The target is an Rrf2 family protein from Negativicutes.

Target sequence: MQINVTTDYAIRIVLYLAIQNKVTSSKDIAMAMGIPKSYIFKITNKLIAAGIIQRIVGAKGGFILDKRVEEISMYEIFKVMEATVKINRYLEGDDYCKCFEIQNCSLRKFYSMMQSSLENMLKATMIKDVLDINK

Starting binder sequence: GSAAAQADADDDQDEAFDAMVESDLLDMMLQEAAPEDDEEFRELFEEIKQFREDRKNGQENSEERKEARRRLRVRFLFFLIRFMRRISS

Here is the predicted structure of the unmutated complex.
Amino acid sequence: MQINVTTDYAIRIVLYLAIQNKVTSSKDIAMAMGIPKSYIFKITNKLIAAGIIQRIVGAKGGFILDKRVEEISMYEIFKVMEATVKINRYLEGDDYCKCFEIQNCSLRKFYSMMQSSLENMLKATMIKDVLDINK
Amino acid sequence: GSAAAQADADDDQDEAFDAMVESDLLDMMLQEAAPEDDEEFRELFEEIKQFREDRKNGQENSEERKEARRRLRVRFLFFLIRFMRRISS
């Protein structure tokens, strides 16, 4: 999986909107969650297209969740923000066993286990579970 | 719906999480990515080690244990995300 900083920002946006549970301006989101202004609209546009958040127009406009917190998986957010959910560098292409010692076969198995574990945990972890950590 | 599937998935994912933390994966991650000064990283792995020990002692099925497991799983997920970013950069 190629994990980028905008995925972290997307998770923060969704979490903050869940906590506020009301229409919240992009300025307030950016300030509260420490998200650079240049990233806000790129990320919110993707989240809107995926049906995770919605935009409210007008003077008191902003964003609000478009799904319940128990219905938004971490996997859904990663799929929206990442080009792939696989660890391309270590799981694509060349046969590590062909070019290496037994250690390299073990390393590929390790990263394959990590990828499988990560995907399963992302699918099983809802935004509600993340919110419940602080209770 | 998704809520019912979530509850069933949590039970199944607890078994997958348990299998992962019992594997050599944890030790390999400690060897590969244990920054000397990352207290959060050390704290998380100590909690995982305690979880392994409690499981060996048959203390795995209480409601307190289930909630602690859920919290540990979420914390480990965020660690995996940060770890994968480090090795991908």

All structures and binding effects here are computed predictions, and none has been measured in an experiment.

## Candidate 1

What effect do the binder changes Arg73 to Lys, Met84 to Ala and Arg85 to Glu have on affinity? Predicted affinity rises, and this becomes the working design. Arg73 only brushes the target, whereas Lys73 forms a salt bridge with target Asp129 and a hydrogen bond to the Ala124 backbone. Ala84 gives up target Met114 and Leu118, and Glu85 trades a salt bridge with target Asp8 for contact with Ile3. The new polar anchor may outweigh these losses, but no change is isolated.

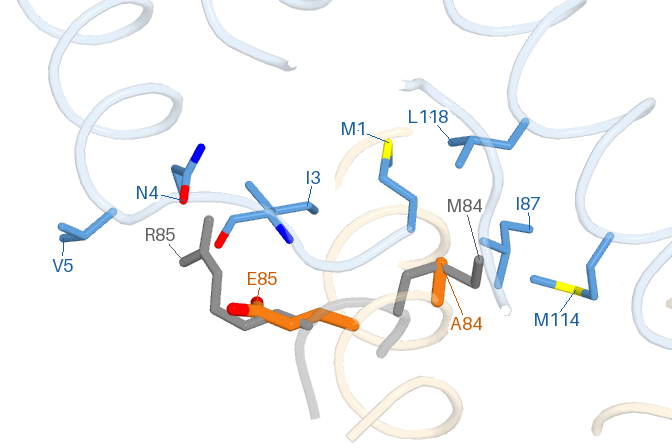
Met84 to Ala and Arg85 to Glu near target Ile3, Ile87 and Met114, with old side chains gray, new ones orange and target residues blue. Throughout, dashed lines are the polar contacts of just the one model drawn; the text follows the consensus of the predictions, so the two can differ.

## Candidate 2

Is a colleague right that Asp24 to Pro with Leu80 to His binds more poorly than the working design? Yes, far more poorly in the prediction, which finds no reliable binding pose. Leu80 lies against target Met114, Leu118 and Met121, a greasy patch probably ill suited to polar histidine. Proline could also disturb the binder's second helix.

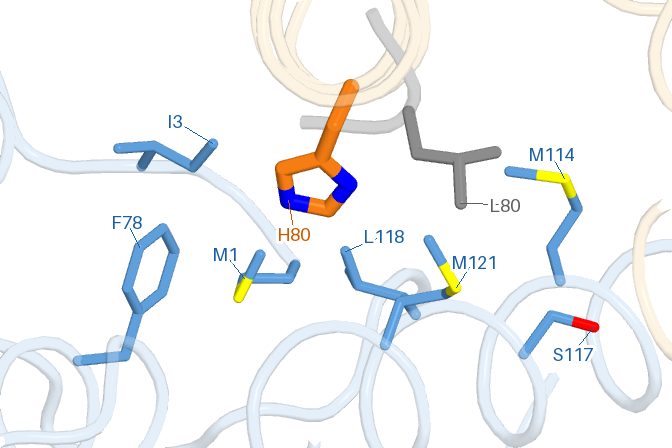
Leu80 to His, overlaid on the earlier pose, near target Met114, Leu118 and Met121.

## Candidate 3

Does the Phe83 to Asn variant bind less well? Yes, it is predicted to bind less well. The phenylalanine ring rests on target Phe110 and Met114, while small, polar asparagine holds no lasting contact and the binder shifts. This patch seems to need a large nonpolar partner.

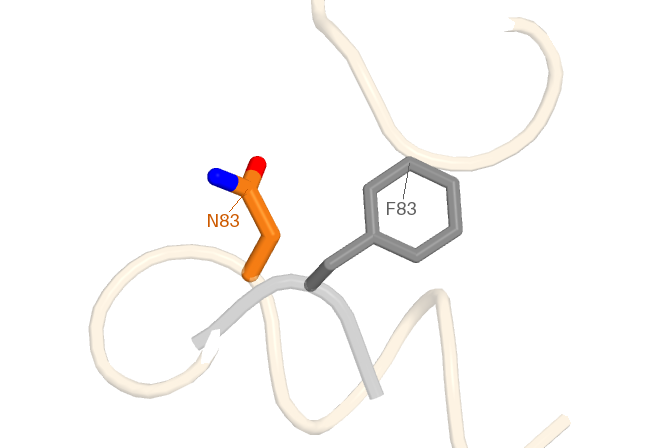
Phe83 to Asn, with the old binder overlaid on the new pose and no target residue near enough to draw.

## Candidate 4

Would Leu25 to Gln with Ala84 to Gly strengthen the grip? No, the modelled grip is much weaker. Leu25 covers target Phe110, Met113 and Met114, but glutamine keeps only Phe110. Gly84 loses target Ile87, and the binder moves. Lost nonpolar packing and glycine's tendency to loosen a helix could both contribute.

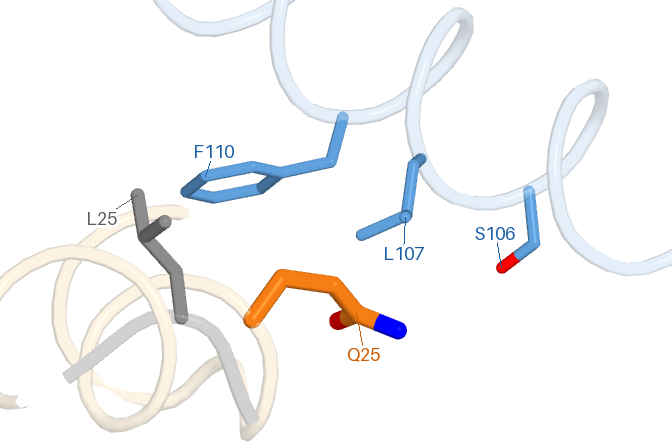
Leu25 to Gln near target Leu107 and Phe110, with the old binder overlaid on the new pose.

## Candidate 5

Are Glu67 to Asp, Arg70 to Ala and Phe78 to Ile likely to harm binding? Yes, severe harm is predicted, and no dependable pose emerges. Alanine cannot replace Arg70's salt bridge with target Asp132, and isoleucine may not reach target Met74 and Val130 as Phe78 does. Glu67 has no regular contact to lose.

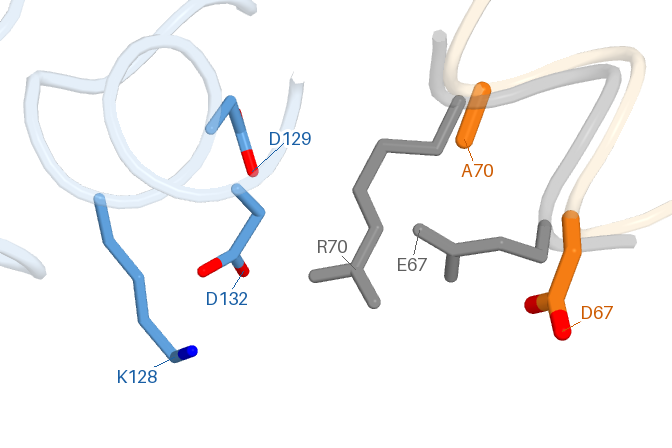
Arg70 to Ala and Glu67 to Asp near target Lys128, Asp129 and Asp132.

## Candidate 6

How do Leu25 to Met and Leu77 to Phe affect affinity? Computed affinity falls steeply, leaving no convincing pose. Leu77 sits among target Met74, Met121, Leu122 and Thr125, where a rigid ring may be too bulky. Methionine could also fit less well than Leu25 against target Phe110, Met113 and Met114.

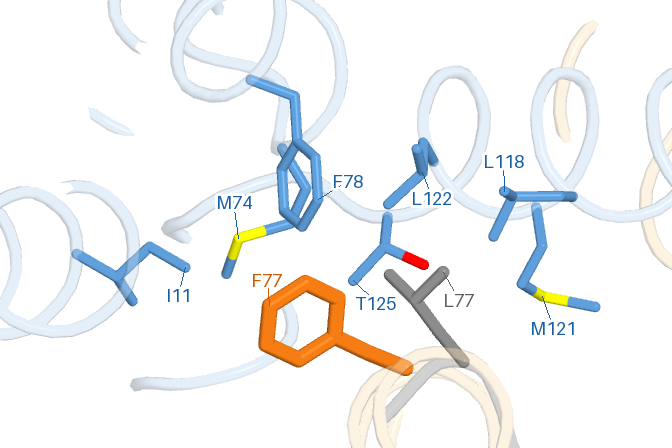
Leu77 to Phe among target Met74, Met121, Leu122 and Thr125.

## Candidate 7

Is a colleague right to expect poorer binding from Glu85 to Gln with Ile87 to Leu? No, predicted binding is comparable, and the working design stands. Gln85 still touches target Ile3, so a negative charge seems unnecessary there. Binder Leu87 meets target Ile87 and Tyr111 just as isoleucine does.

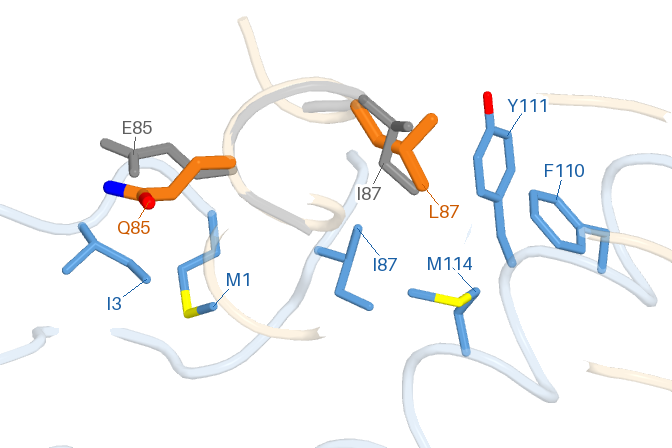
Glu85 to Gln and Ile87 to Leu near target Ile3, Ile87 and Tyr111.

## Candidate 8

Does a variant with Asp12 to Glu, Phe83 to Met and Glu85 to Val bind less well? Yes, much less well in the model. Met83 leaves target Phe110 and Met114 and only grazes Tyr111. The binder shifts, breaking Arg70's salt bridge. Val85 keeps target Ile3 and position 12 stays uninvolved, so the missing ring is the likeliest cause, as with asparagine.

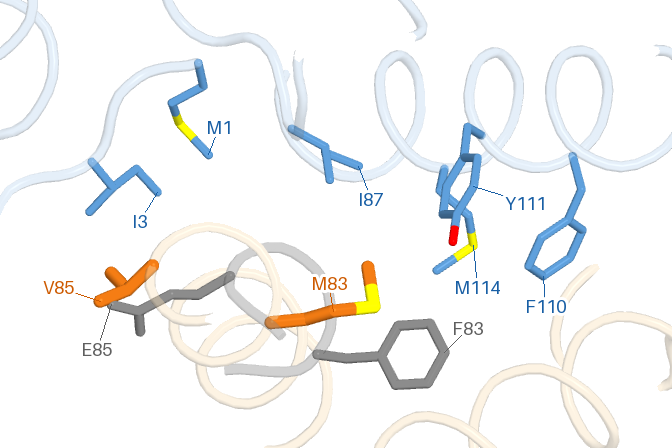
Phe83 to Met and Glu85 to Val near target Ile3, Phe110, Tyr111 and Met114.

## Candidate 9

Would Gln13 to Arg with Glu32 to Gln strengthen the grip? Yes, the predicted grip tightens, and both changes enter the working design. Gln13, in the first helix, has no stable contact at this stage, whereas the longer arginine reaches target Ala124 and Met126. Position 32 touches target Phe110 either way. The extra reach may help, though so might removing a negative charge.

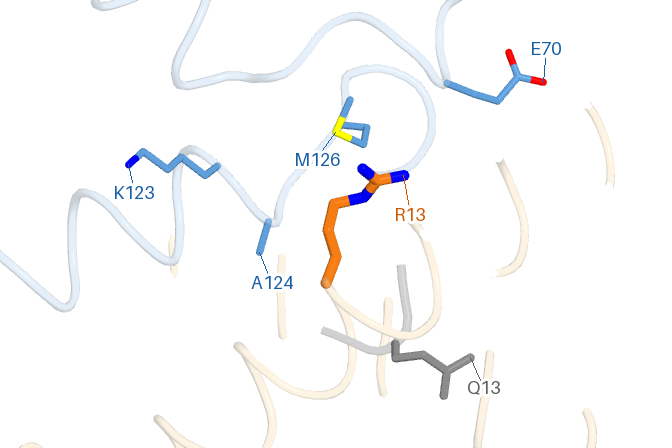
Gln13 to Arg near target Ala124 and Met126, with the old binder overlaid on the new pose.

## Candidate 10

Is Ile87 to Leu alone likely to be harmful? No, it is predicted to be neutral and is not kept. Near the end of the binder's fourth helix, leucine retains target Tyr111 and Met114 and adds Phe110. The two similarly sized nonpolar side chains appear to serve equally well.

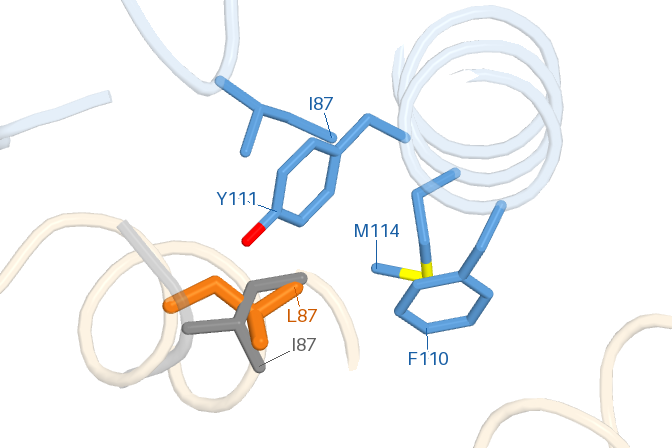
Ile87 to Leu near target Phe110, Tyr111 and Met114.

## Candidate 11

What do Met28 to Val, Phe83 to His and Ser89 to Asp do to affinity? Predicted affinity drops sharply, with no trustworthy pose. Met28 and Phe83 both press on target Phe110, so a shorter valine and a more polar histidine may weaken the same patch. Ser89 only skims target Gln2. Their separate effects are unknown.

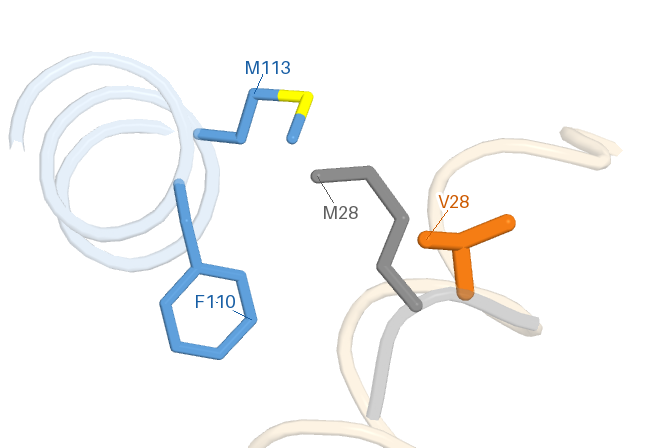
Met28 to Val near target Phe110 and Met113.

## Candidate 12

Is a colleague right that Ala16 to Val binds more poorly? No, it is predicted to bind more strongly, and it joins the working design. Alanine makes no consistent contact, while valine reaches target Asn120 and Ala124. Its two extra methyl groups probably fill a gap beside the first helix, although binder Phe76 loses target Met121.

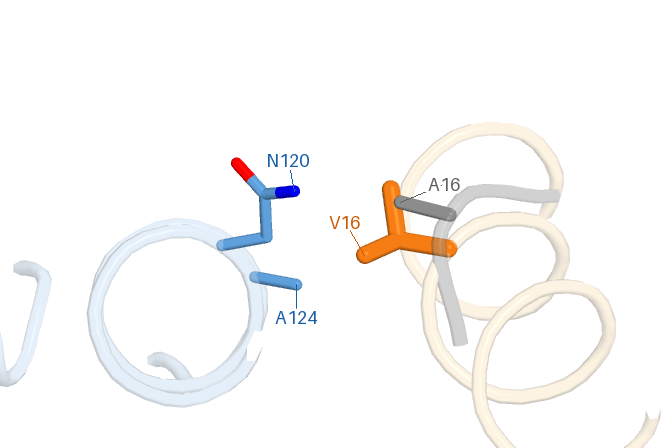
Ala16 to Val near target Asn120 and Ala124.

## Candidate 13

Does the Met20 to Thr variant bind less well? No, it binds better in the model and becomes the working design. Threonine keeps target Met121 but lets go of Ser117. Elsewhere, binder Asp24 gains target Met113 and binder Ser88 gains target Met1. The smaller side chain may let the surfaces settle together.

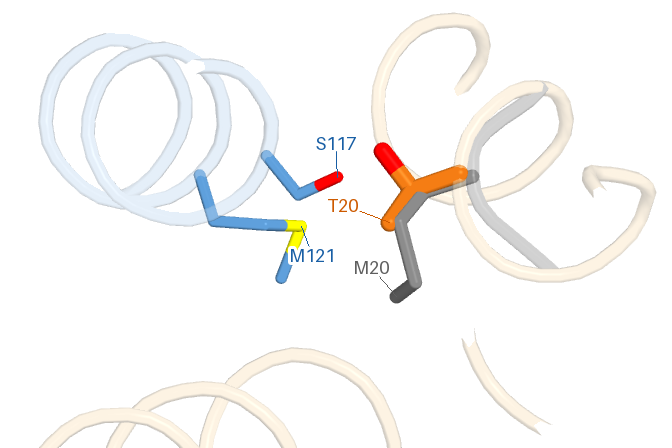
Met20 to Thr near target Ser117 and Met121.

## Candidate 14

Would Ile87 to Leu strengthen the grip of this updated design? No, predicted binding stays roughly level, so isoleucine remains. Leucine keeps target Phe110 and Tyr111 and adds Met114, but the backbone hydrogen bond to Tyr111 disappears. Gain and loss may cancel.

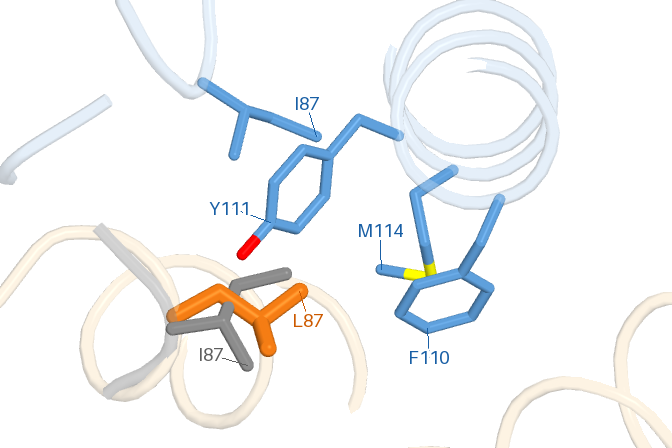
Ile87 to Leu beside target Phe110, Tyr111 and Met114.

## Candidate 15

Are Phe78 to Leu and Leu80 to Phe likely to be harmful? No, the pair is predicted to be neutral and is not adopted. Leu78 loses target Met74 and Val130, while Phe80 keeps target Met114 and exchanges Met121 for Ser117 and Leu118. Added bulk at one site may offset its loss at the other.

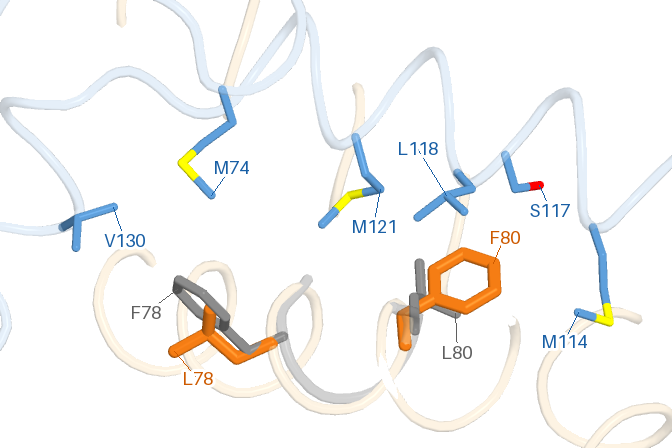
Phe78 to Leu and Leu80 to Phe near target Met74, Met114, Leu118 and Val130.

## Candidate 16

What effect do Gly1 to Pro and Ile87 to Leu have? Computed affinity shows no discernible difference, and neither is kept. Proline at the binder's tip touches target Arg68, which glycine does not, and Leu87 again trades the hydrogen bond for target Met114. A contact from a loose chain end probably adds little.

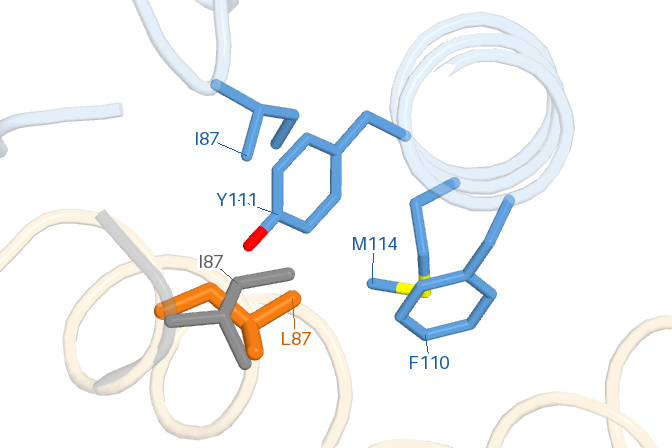
Ile87 to Leu with target Ile87, Phe110, Tyr111 and Met114.

## Candidate 17

Is a colleague right that Asp24 to Arg binds more poorly? Yes, far more poorly by prediction. Both side chains touch target Met113, so the local contacts do not explain it. Farther away, binder Ile87 loses target Phe110 and its hydrogen bond to Tyr111. Aspartate may help by stabilizing the start of the second helix.

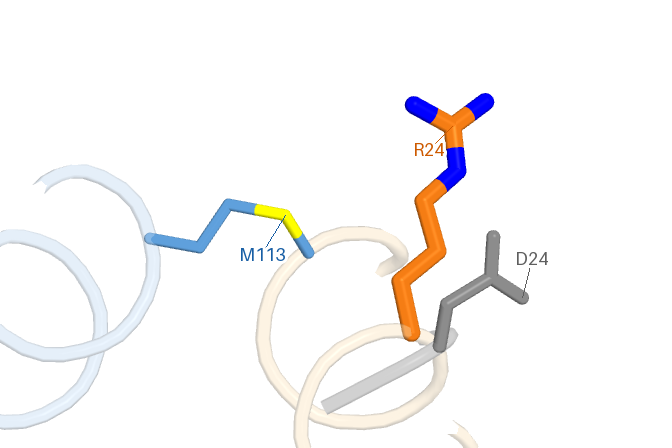
Asp24 to Arg beside target Met113.

## Candidate 18

Does a variant with Asp24 to Gln, Met28 to Lys and Ile81 to Leu bind less well? Yes, it is predicted to bind much less well. Gln24 scarcely reaches target Met113. Lys28 brings charge to target Phe110 and Met113 and loses contact with Lys109, which may repel it. Leu81 keeps target Ile3 and Phe78 and adds Leu118. The first two changes look more suspect, but neither is tested alone.

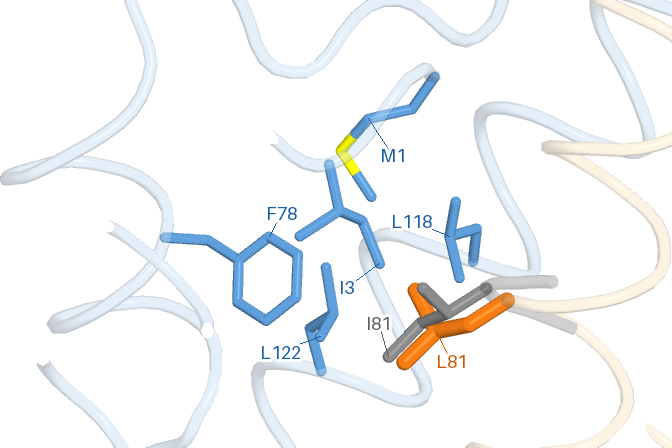
Ile81 to Leu near target Ile3, Phe78 and Leu118.

## The resulting design

The best design is candidate 13, predicted to bind far better than the start. It carries Gln13 to Arg, Ala16 to Val, Met20 to Thr, Glu32 to Gln, Arg73 to Lys, Met84 to Ala and Arg85 to Glu.

Final sequence: GSAAAQADADDDRDEVFDATVESDLLDMMLQQAAPEDDEEFRELFEEIKQFREDRKNGQENSEERKEARRRLKVRFLFFLIRFAERISS

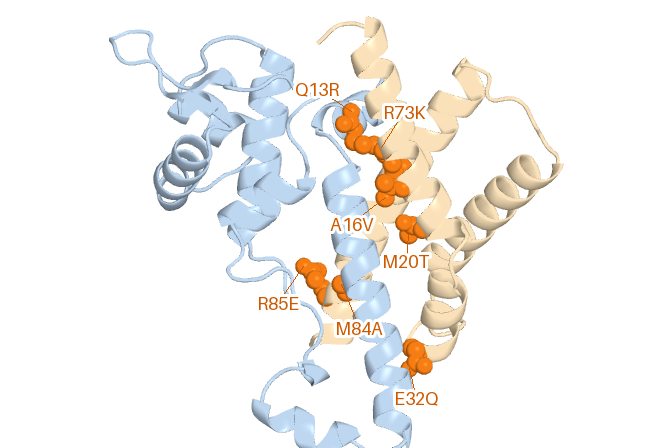
The final complex, with the target pale blue, the binder pale orange and side chains that differ from the start as orange spheres.

## What the target wants

The predictions favor a broad nonpolar face. Binder Leu25, Met28, Met29 and especially Phe83 cover the patch around target Phe110 and Met114. Binder Leu77, Phe78, Leu80 and Ile81 continue that face across target Met121, Met74 and Ile3. Position 87 accepts isoleucine or leucine.

At the rim, the predictions favor a small branched side chain at 16, threonine over methionine at 20, and aspartate at 24. Arg13 reaching target Met126 and the positive Arg70 and Lys73 beside target Asp129 also appear useful, though none is tested alone.

They argue against asparagine at 83 and arginine at 24. Combined changes suggest also avoiding other replacements at those positions, polar side chains at 25, 28 and 80, and a bulky ring at 77.